# Interface mutations in a minibinder against a BON domain-containing protein

Target, a BON domain-containing protein from a Planctomycetales bacterium: MALSTDLKNASHPGQTSSTVDDIEREVEKRLHFSQHAGLRHITYRIDGGTVVLHGRVPSYYLKQLAQVKVTCVPGVECVENRIEVAVN

Starting minibinder, 90 residues: QSRLENYLENIGNSLDQAGISKKDMALFAKIMWANIAGEPEGKPVKINEEKIDWKKMKKDIKKLIKKFKKKYPEVSDKDWKRIDDAIENP

Predicted structure:
Amino acid sequence: MALSTDLKNASHPGQTSSTVDDIEREVEKRLHFSQHAGLRHITYRIDGGTVVLHGRVPSYYLKQLAQVKVTCVPGVECVENRIEVAVN
Amino acid sequence: QSRLENYLENIGNSLDQAGISKKDMALFAKIMWANIAGEPEGKPVKINEEKIDWKKMKKDIKKLIKKFKKKYPEVSDKDWKRIDDAIENP
């Protein structure tokens, strides 16, 4: 009759890179594992292929680098960079 | 990691390792912005790596580095070579 479908979850880590979760993982990797500790505090939200970046960084260089890194993730169509630069 | 990301990060890391100030790193960031995106900050930006004028971007960066070489006499020749090599190898 009705078969129980226990595997409705797409919770198979490392099996595919085509899911929204894989895009989020790649964004997290490029920001979190950067040599620049300032990028680790950046937060983001993915909305329909657009990544919106928030946070504070100590320089305009880091603001632009974060945008470049996220734009280069496969599946990201646009980046909205709302990162604030702290005055030094 | 994309070719654009590698190029800009390698140059930026080399400048940082040489001790270039945060204020002058902002000048490098403005050249990055001028060459890879024409949109105001805070708006969605779509970067098309295939449409980047690599020769122009290299020229703009080299012009800035020439100014830095005069401003930073304490930076070693080894560090300038590292920076110059990163600029020449996109």

The site centered on the target helix running from Y60 to C72, with flanking contacts at R30, Q35, H36 and the strand around V79. Binder helix 1 lay against target L65, V68 and K69, helix 2 covered Y60, Y61 and Q64, and the following binder loop reached the strand. All structures and binding effects described here were inferred by computation, not observed. Each design was compared with the parent sequence, meaning the best design up to that point.

## The binder loop beside the target strand

G42R replaced a loop glycine that grazed target N81. This mutation was predicted to favor binding and entered the parent sequence. R42 formed no stable contact with the target, and binder N13 lost its hydrogen bond to target Q35, so the contacts did not explain the gain.

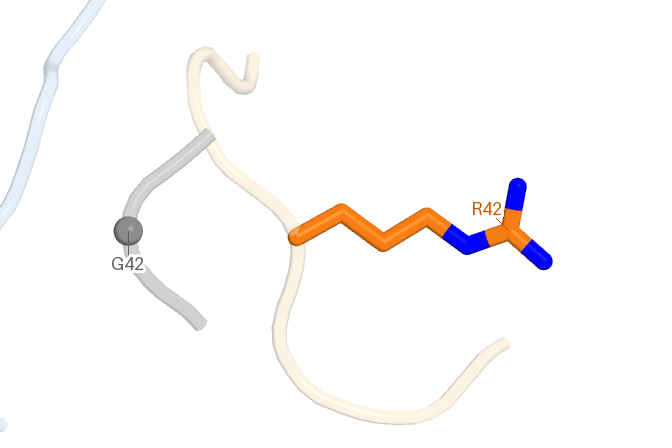
G42R, with the old residue in gray and the new in orange; target residues, blue in the other close-ups, were too distant to be drawn. Each close-up shows one of several predicted models, with close polar atoms joined by dashes; the text counts only contacts that most of the models share.

V45D altered a valine whose side chain lightly touched target E77 and whose backbone had paired with target V79 in the starting design. On its own, the mutation appeared in the model to disfavor binding, and V45 was retained. The variant could not be placed reliably. Aspartate is poorly suited to extended backbone conformations and may have undermined the pairing.

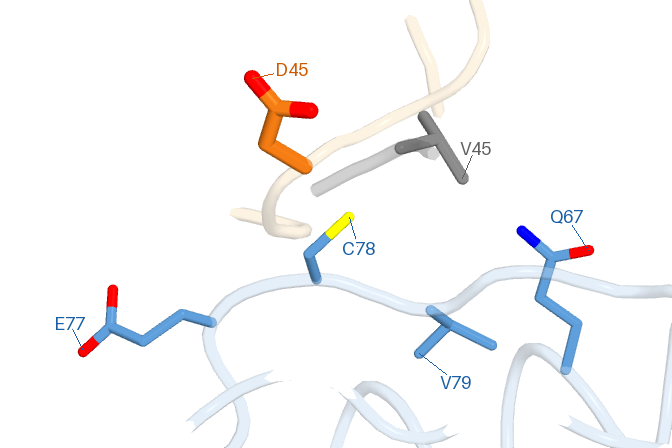
V45D with target Q67, E77, C78 and V79.

## The central target helix and its flanks

L8F enlarged a helix 1 residue in marginal contact with target Y61 and V68. The variant was a better predicted binder than the parent sequence and replaced it. F8 packed against target Y61, Q64, L65 and V68, and binder L4 gained contact with V68, although binder M32 lost its packing on Y61. The nonpolar ring probably covered a surface that leucine had only partly reached.

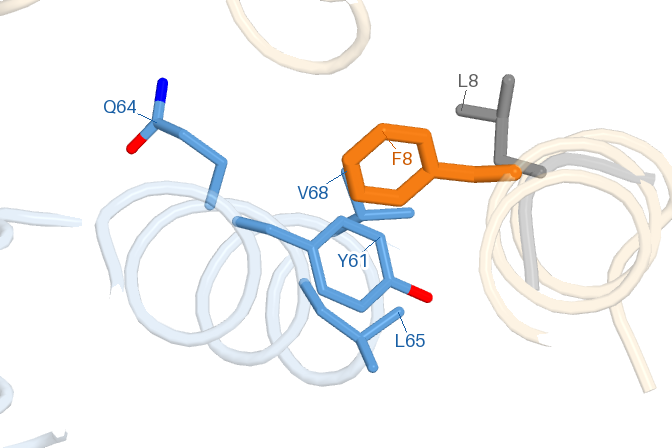
L8F with target Y61, Q64, L65 and V68.

I36Q changed a helix 2 isoleucine that just reached target V68. The variant was expected to bind much more weakly than the parent sequence and was discarded. Q36 rested on V68 and binder M32 on target Y61 and Q64, but F8 lost its contacts with Y61, Q64 and L65. A polar amide here may have rearranged the hydrophobic cluster at the ring's expense.

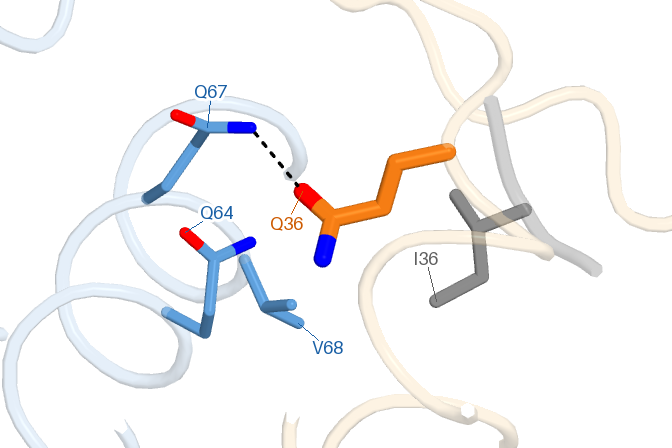
I36Q with target Q64, Q67 and V68.

E9H removed a helix 1 glutamate that hydrogen-bonded to target Q35 and H36, lay against L65 and formed a salt bridge with K69. The mutation was computed to strongly disfavor binding and was not kept. No dependable binding geometry emerged. A mostly neutral histidine presumably could not replace a carboxylate serving several polar partners at once.

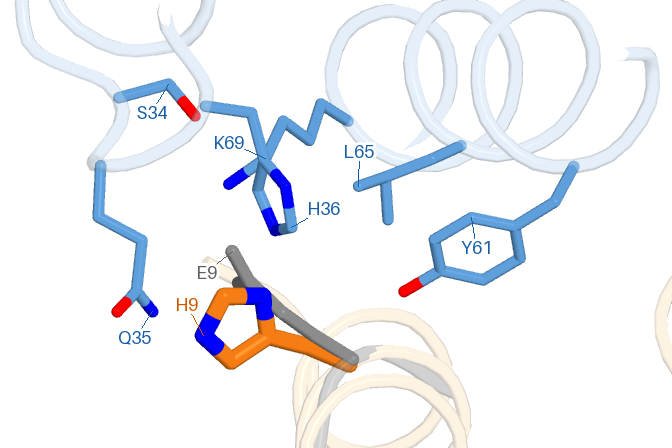
E9H, overlaid on the parent pose, with target residues including Q35, H36, L65 and K69.

P44E replaced a loop proline resting against target E80. Taken alone, it appeared highly unfavorable for modelled binding, and proline stayed. E44 still touched E80, which brought two negative charges together. Repulsion was the likely cost, perhaps compounded by a more flexible loop.

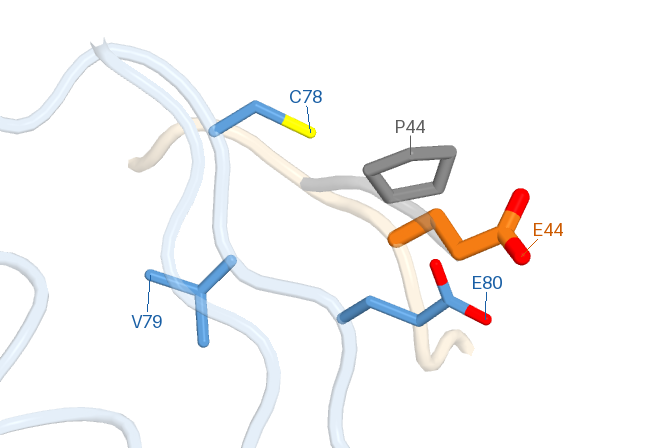
P44E with target C78, V79 and E80.

## The surface from target Y60 to T71

A29V added bulk to a helix 2 alanine seated against target Y60, Y61 and Q64. The variant was a far worse predicted binder than the parent sequence and was dropped. The binder adopted a different pose, with V29 against target Y61, Q64, L65 and V68. The branched side chain probably did not fit the original close approach of the helices.

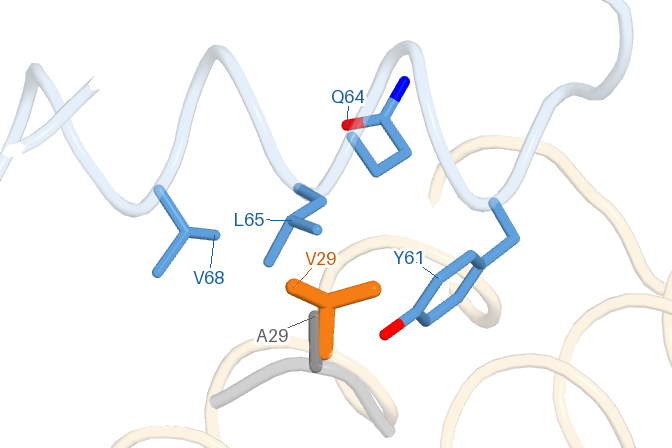
A29V, with the parent binder overlaid on the new pose, beside target Y61, Q64, L65 and V68.

A26Y changed the alanine one turn earlier, which contacted target Y60. One would expect this variant to bind far more weakly than the parent sequence, and it was set aside. Its placement was uncertain, but a large aromatic ring may have crowded Y60.

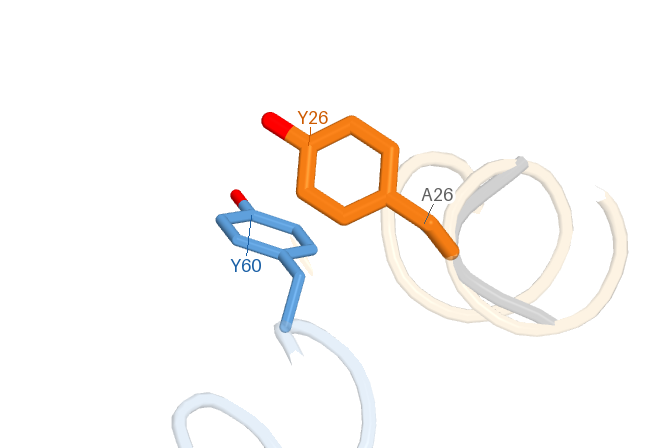
A26Y, overlaid on the parent pose, with target Y60.

G12M introduced a side chain at a helix 1 glycine that skimmed target Y61. The mutation was predicted to weigh heavily against binding, so glycine remained. No reliable complex was obtained. Methionine may have occupied space needed by the Y61 ring.

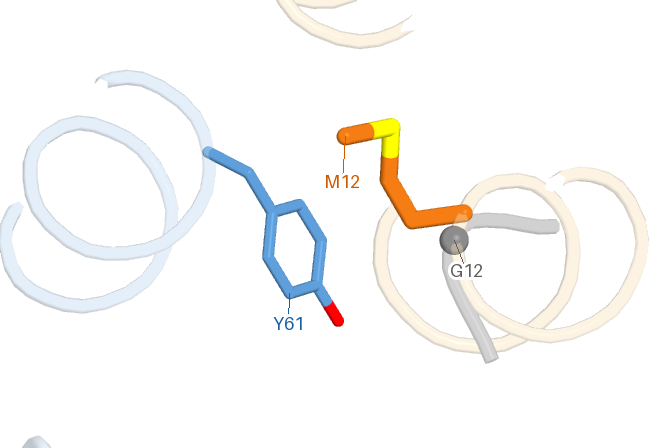
G12M with target Y61.

I47M exchanged a loop isoleucine that lay on target T71. By itself, the mutation appeared binding-neutral in the prediction and was not carried forward. M47 kept the T71 contact and also reached target V68, suggesting that either hydrophobic side chain covered this edge adequately.

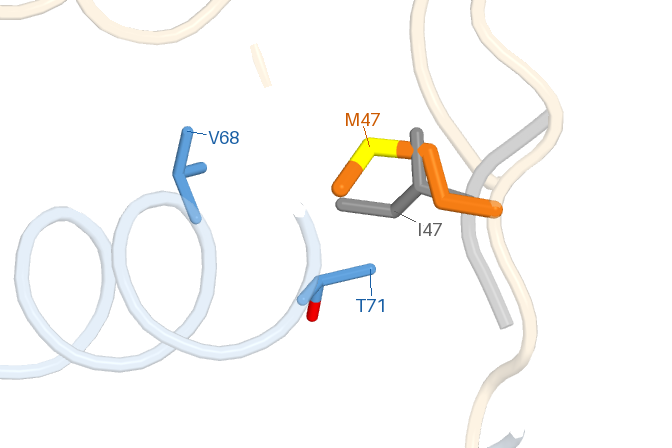
I47M with target V68 and T71.

## The contact face of binder helix 1

F8Y added a hydroxyl to the ring lying against target Y61, Q64, L65 and V68. The variant was modelled as a much poorer binder than the parent sequence, and F8 was kept. It had no well-defined pose. The hydroxyl may have been too large for the space, or buried without a hydrogen-bonding partner.

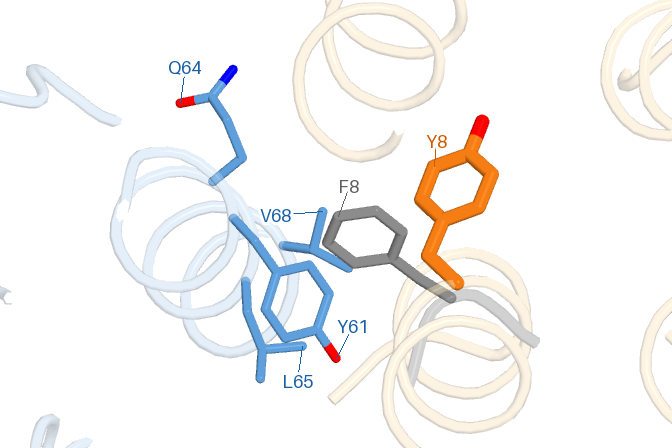
F8Y, overlaid on the parent pose, with target Y61, Q64, L65 and V68.

E5Y replaced a glutamate that formed salt bridges with target R30 and K69 and also leaned on K69. Much weaker binding was expected than for the parent sequence, and the mutation was rejected. The model did not settle on a trustworthy arrangement, plausibly because tyrosine offered no negative charge to this basic pair.

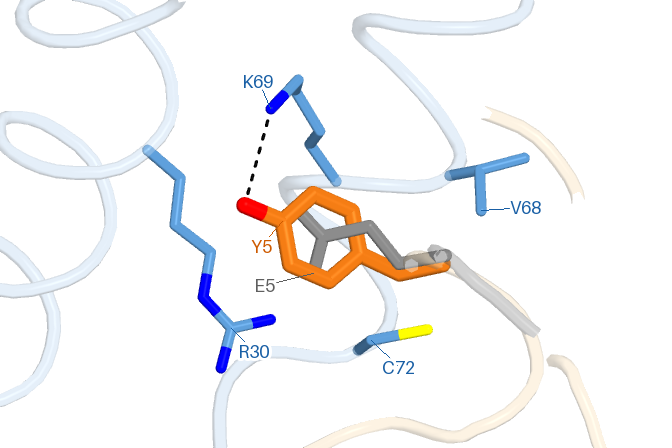
E5Y with target R30, V68, K69 and C72.

E9K reversed the charge of the glutamate engaging target Q35, H36, L65 and K69. The reversal was predicted to strongly disfavor binding and was not adopted. The pose shifted, and K9 packed only against H36. Binder W33 lost contact with target Q64, and V45 lost its backbone bond to target V79. Together with E9H, this suggested that the carboxylate helped hold the whole binder in register.

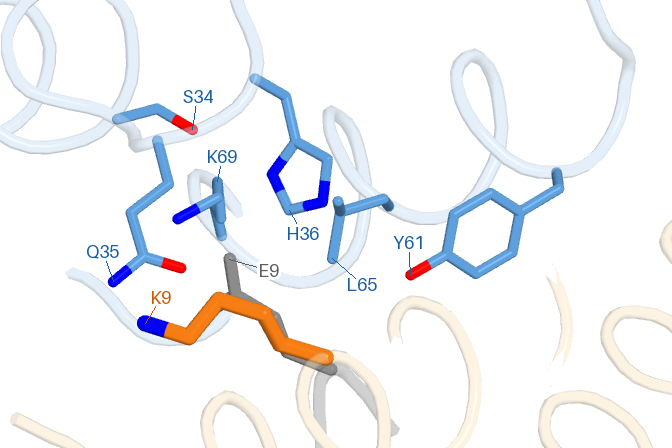
E9K with target residues including Q35, H36, L65 and K69.

E5K reversed the charge of the glutamate paired with target R30 and K69. In isolation, it appeared to impair computed binding severely, and E5 was preserved. No credible pose was found. Lysine would probably repel both partners, although E5Y suggested that losing the acid could be damaging enough.

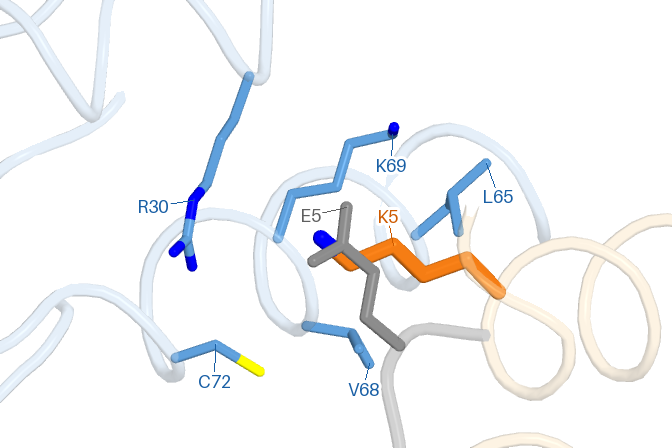
E5K with target R30, L65, V68, K69 and C72.

## Binder helix 2 and the adjoining loop

A29F placed a ring at the alanine contacting target Y60, Y61 and Q64. The variant was a far worse predicted binder than the parent sequence and was discarded. Its position on the target was unresolved. As with valine, lack of room was the likely cause.

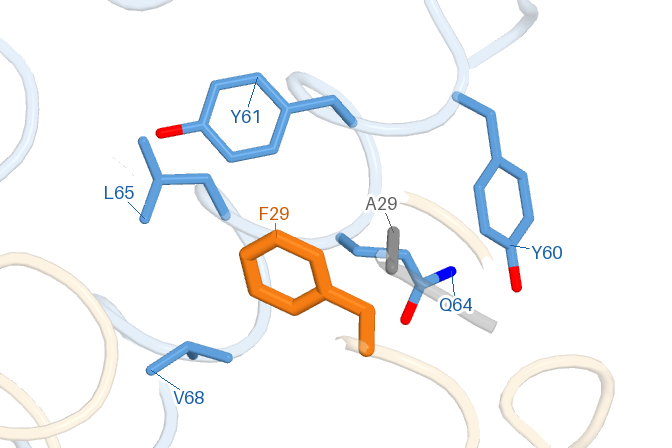
A29F with target Y60, Y61, Q64, L65 and V68.

A26D put an acid in place of the alanine touching target Y60. One would expect this variant to bind much more tightly, and it became the parent sequence. D26 still packed against Y60 and formed hydrogen bonds to the backbone of target Y60 and Y61. Binder K22 also gained a hydrogen bond to the target P58 backbone and a contact with S59. The first turn of a helix exposes unpaired backbone NH groups, so the short carboxylate probably capped the target helix without the bulk of tyrosine.

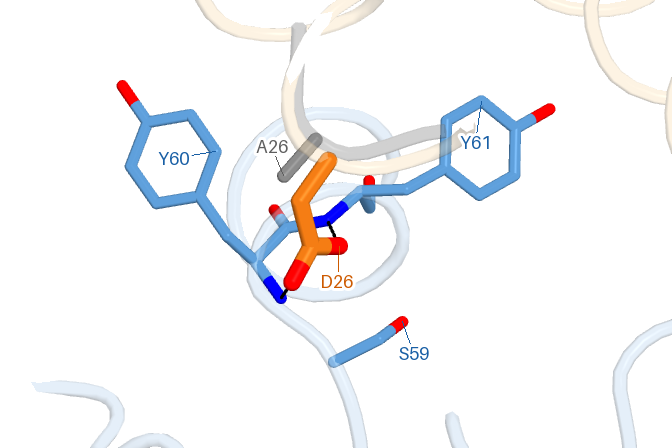
A26D with target S59, Y60 and Y61.

K43G removed a loop side chain that only brushed target V79 and E80. The mutation had a neutral predicted influence on binding and was not retained. G43 made similarly faint contacts, while binder P44 gained one with target T50. The lysine side chain apparently contributed little.

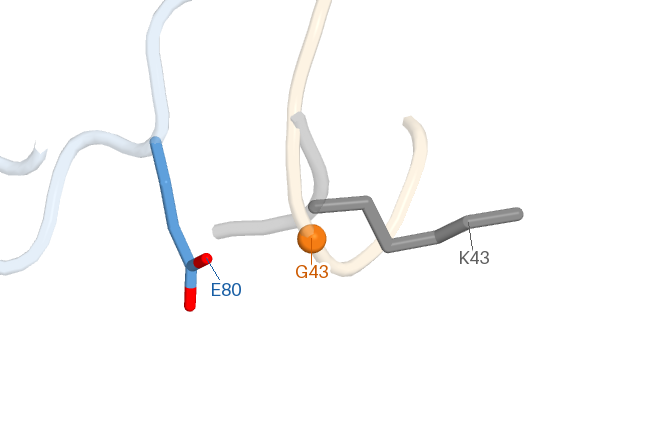
K43G with target E80.

## The complete interface

The best design overall was L8F+A26D+G42R, which had a confidently modelled interface and was predicted to bind far better than the starting minibinder.

Final sequence: QSRLENYFENIGNSLDQAGISKKDMDLFAKIMWANIAGEPERKPVKINEEKIDWKKMKKDIKKLIKKFKKKYPEVSDKDWKRIDDAIENP

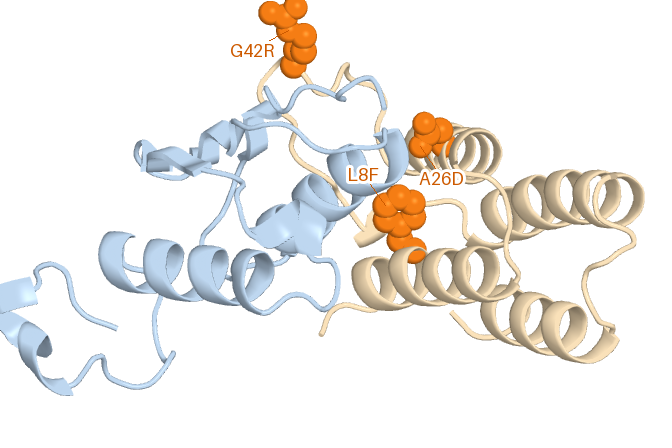
The final complex, with the target in pale blue, the binder in pale orange and the side chains of L8F+A26D+G42R as orange spheres.

The predictions favored a closely fitted nonpolar center flanked by well-placed acids. At the center, binder position 8 was best served by phenylalanine against target Y61, Q64, L65 and V68, supported by a hydrophobic I36. W33 also contacted this surface but was not varied. On one side, the models favored glutamate at position 5 for target R30 and K69, and at position 9 for Q35, H36 and K69. On the other, aspartate at position 26, facing the start of the target helix, gave the largest predicted gain. In the binder loop, P44 and V45 were preferred to acids, R42 helped for unexplained reasons, and K43G and I47M were tolerated.

The predictions argued against added bulk at binder G12 or A29, tyrosine at position 26, polar groups at positions 8 and 36, loss or reversal of the charges at positions 5 and 9, and acidic residues at positions 44 and 45, beside target E80 and E77.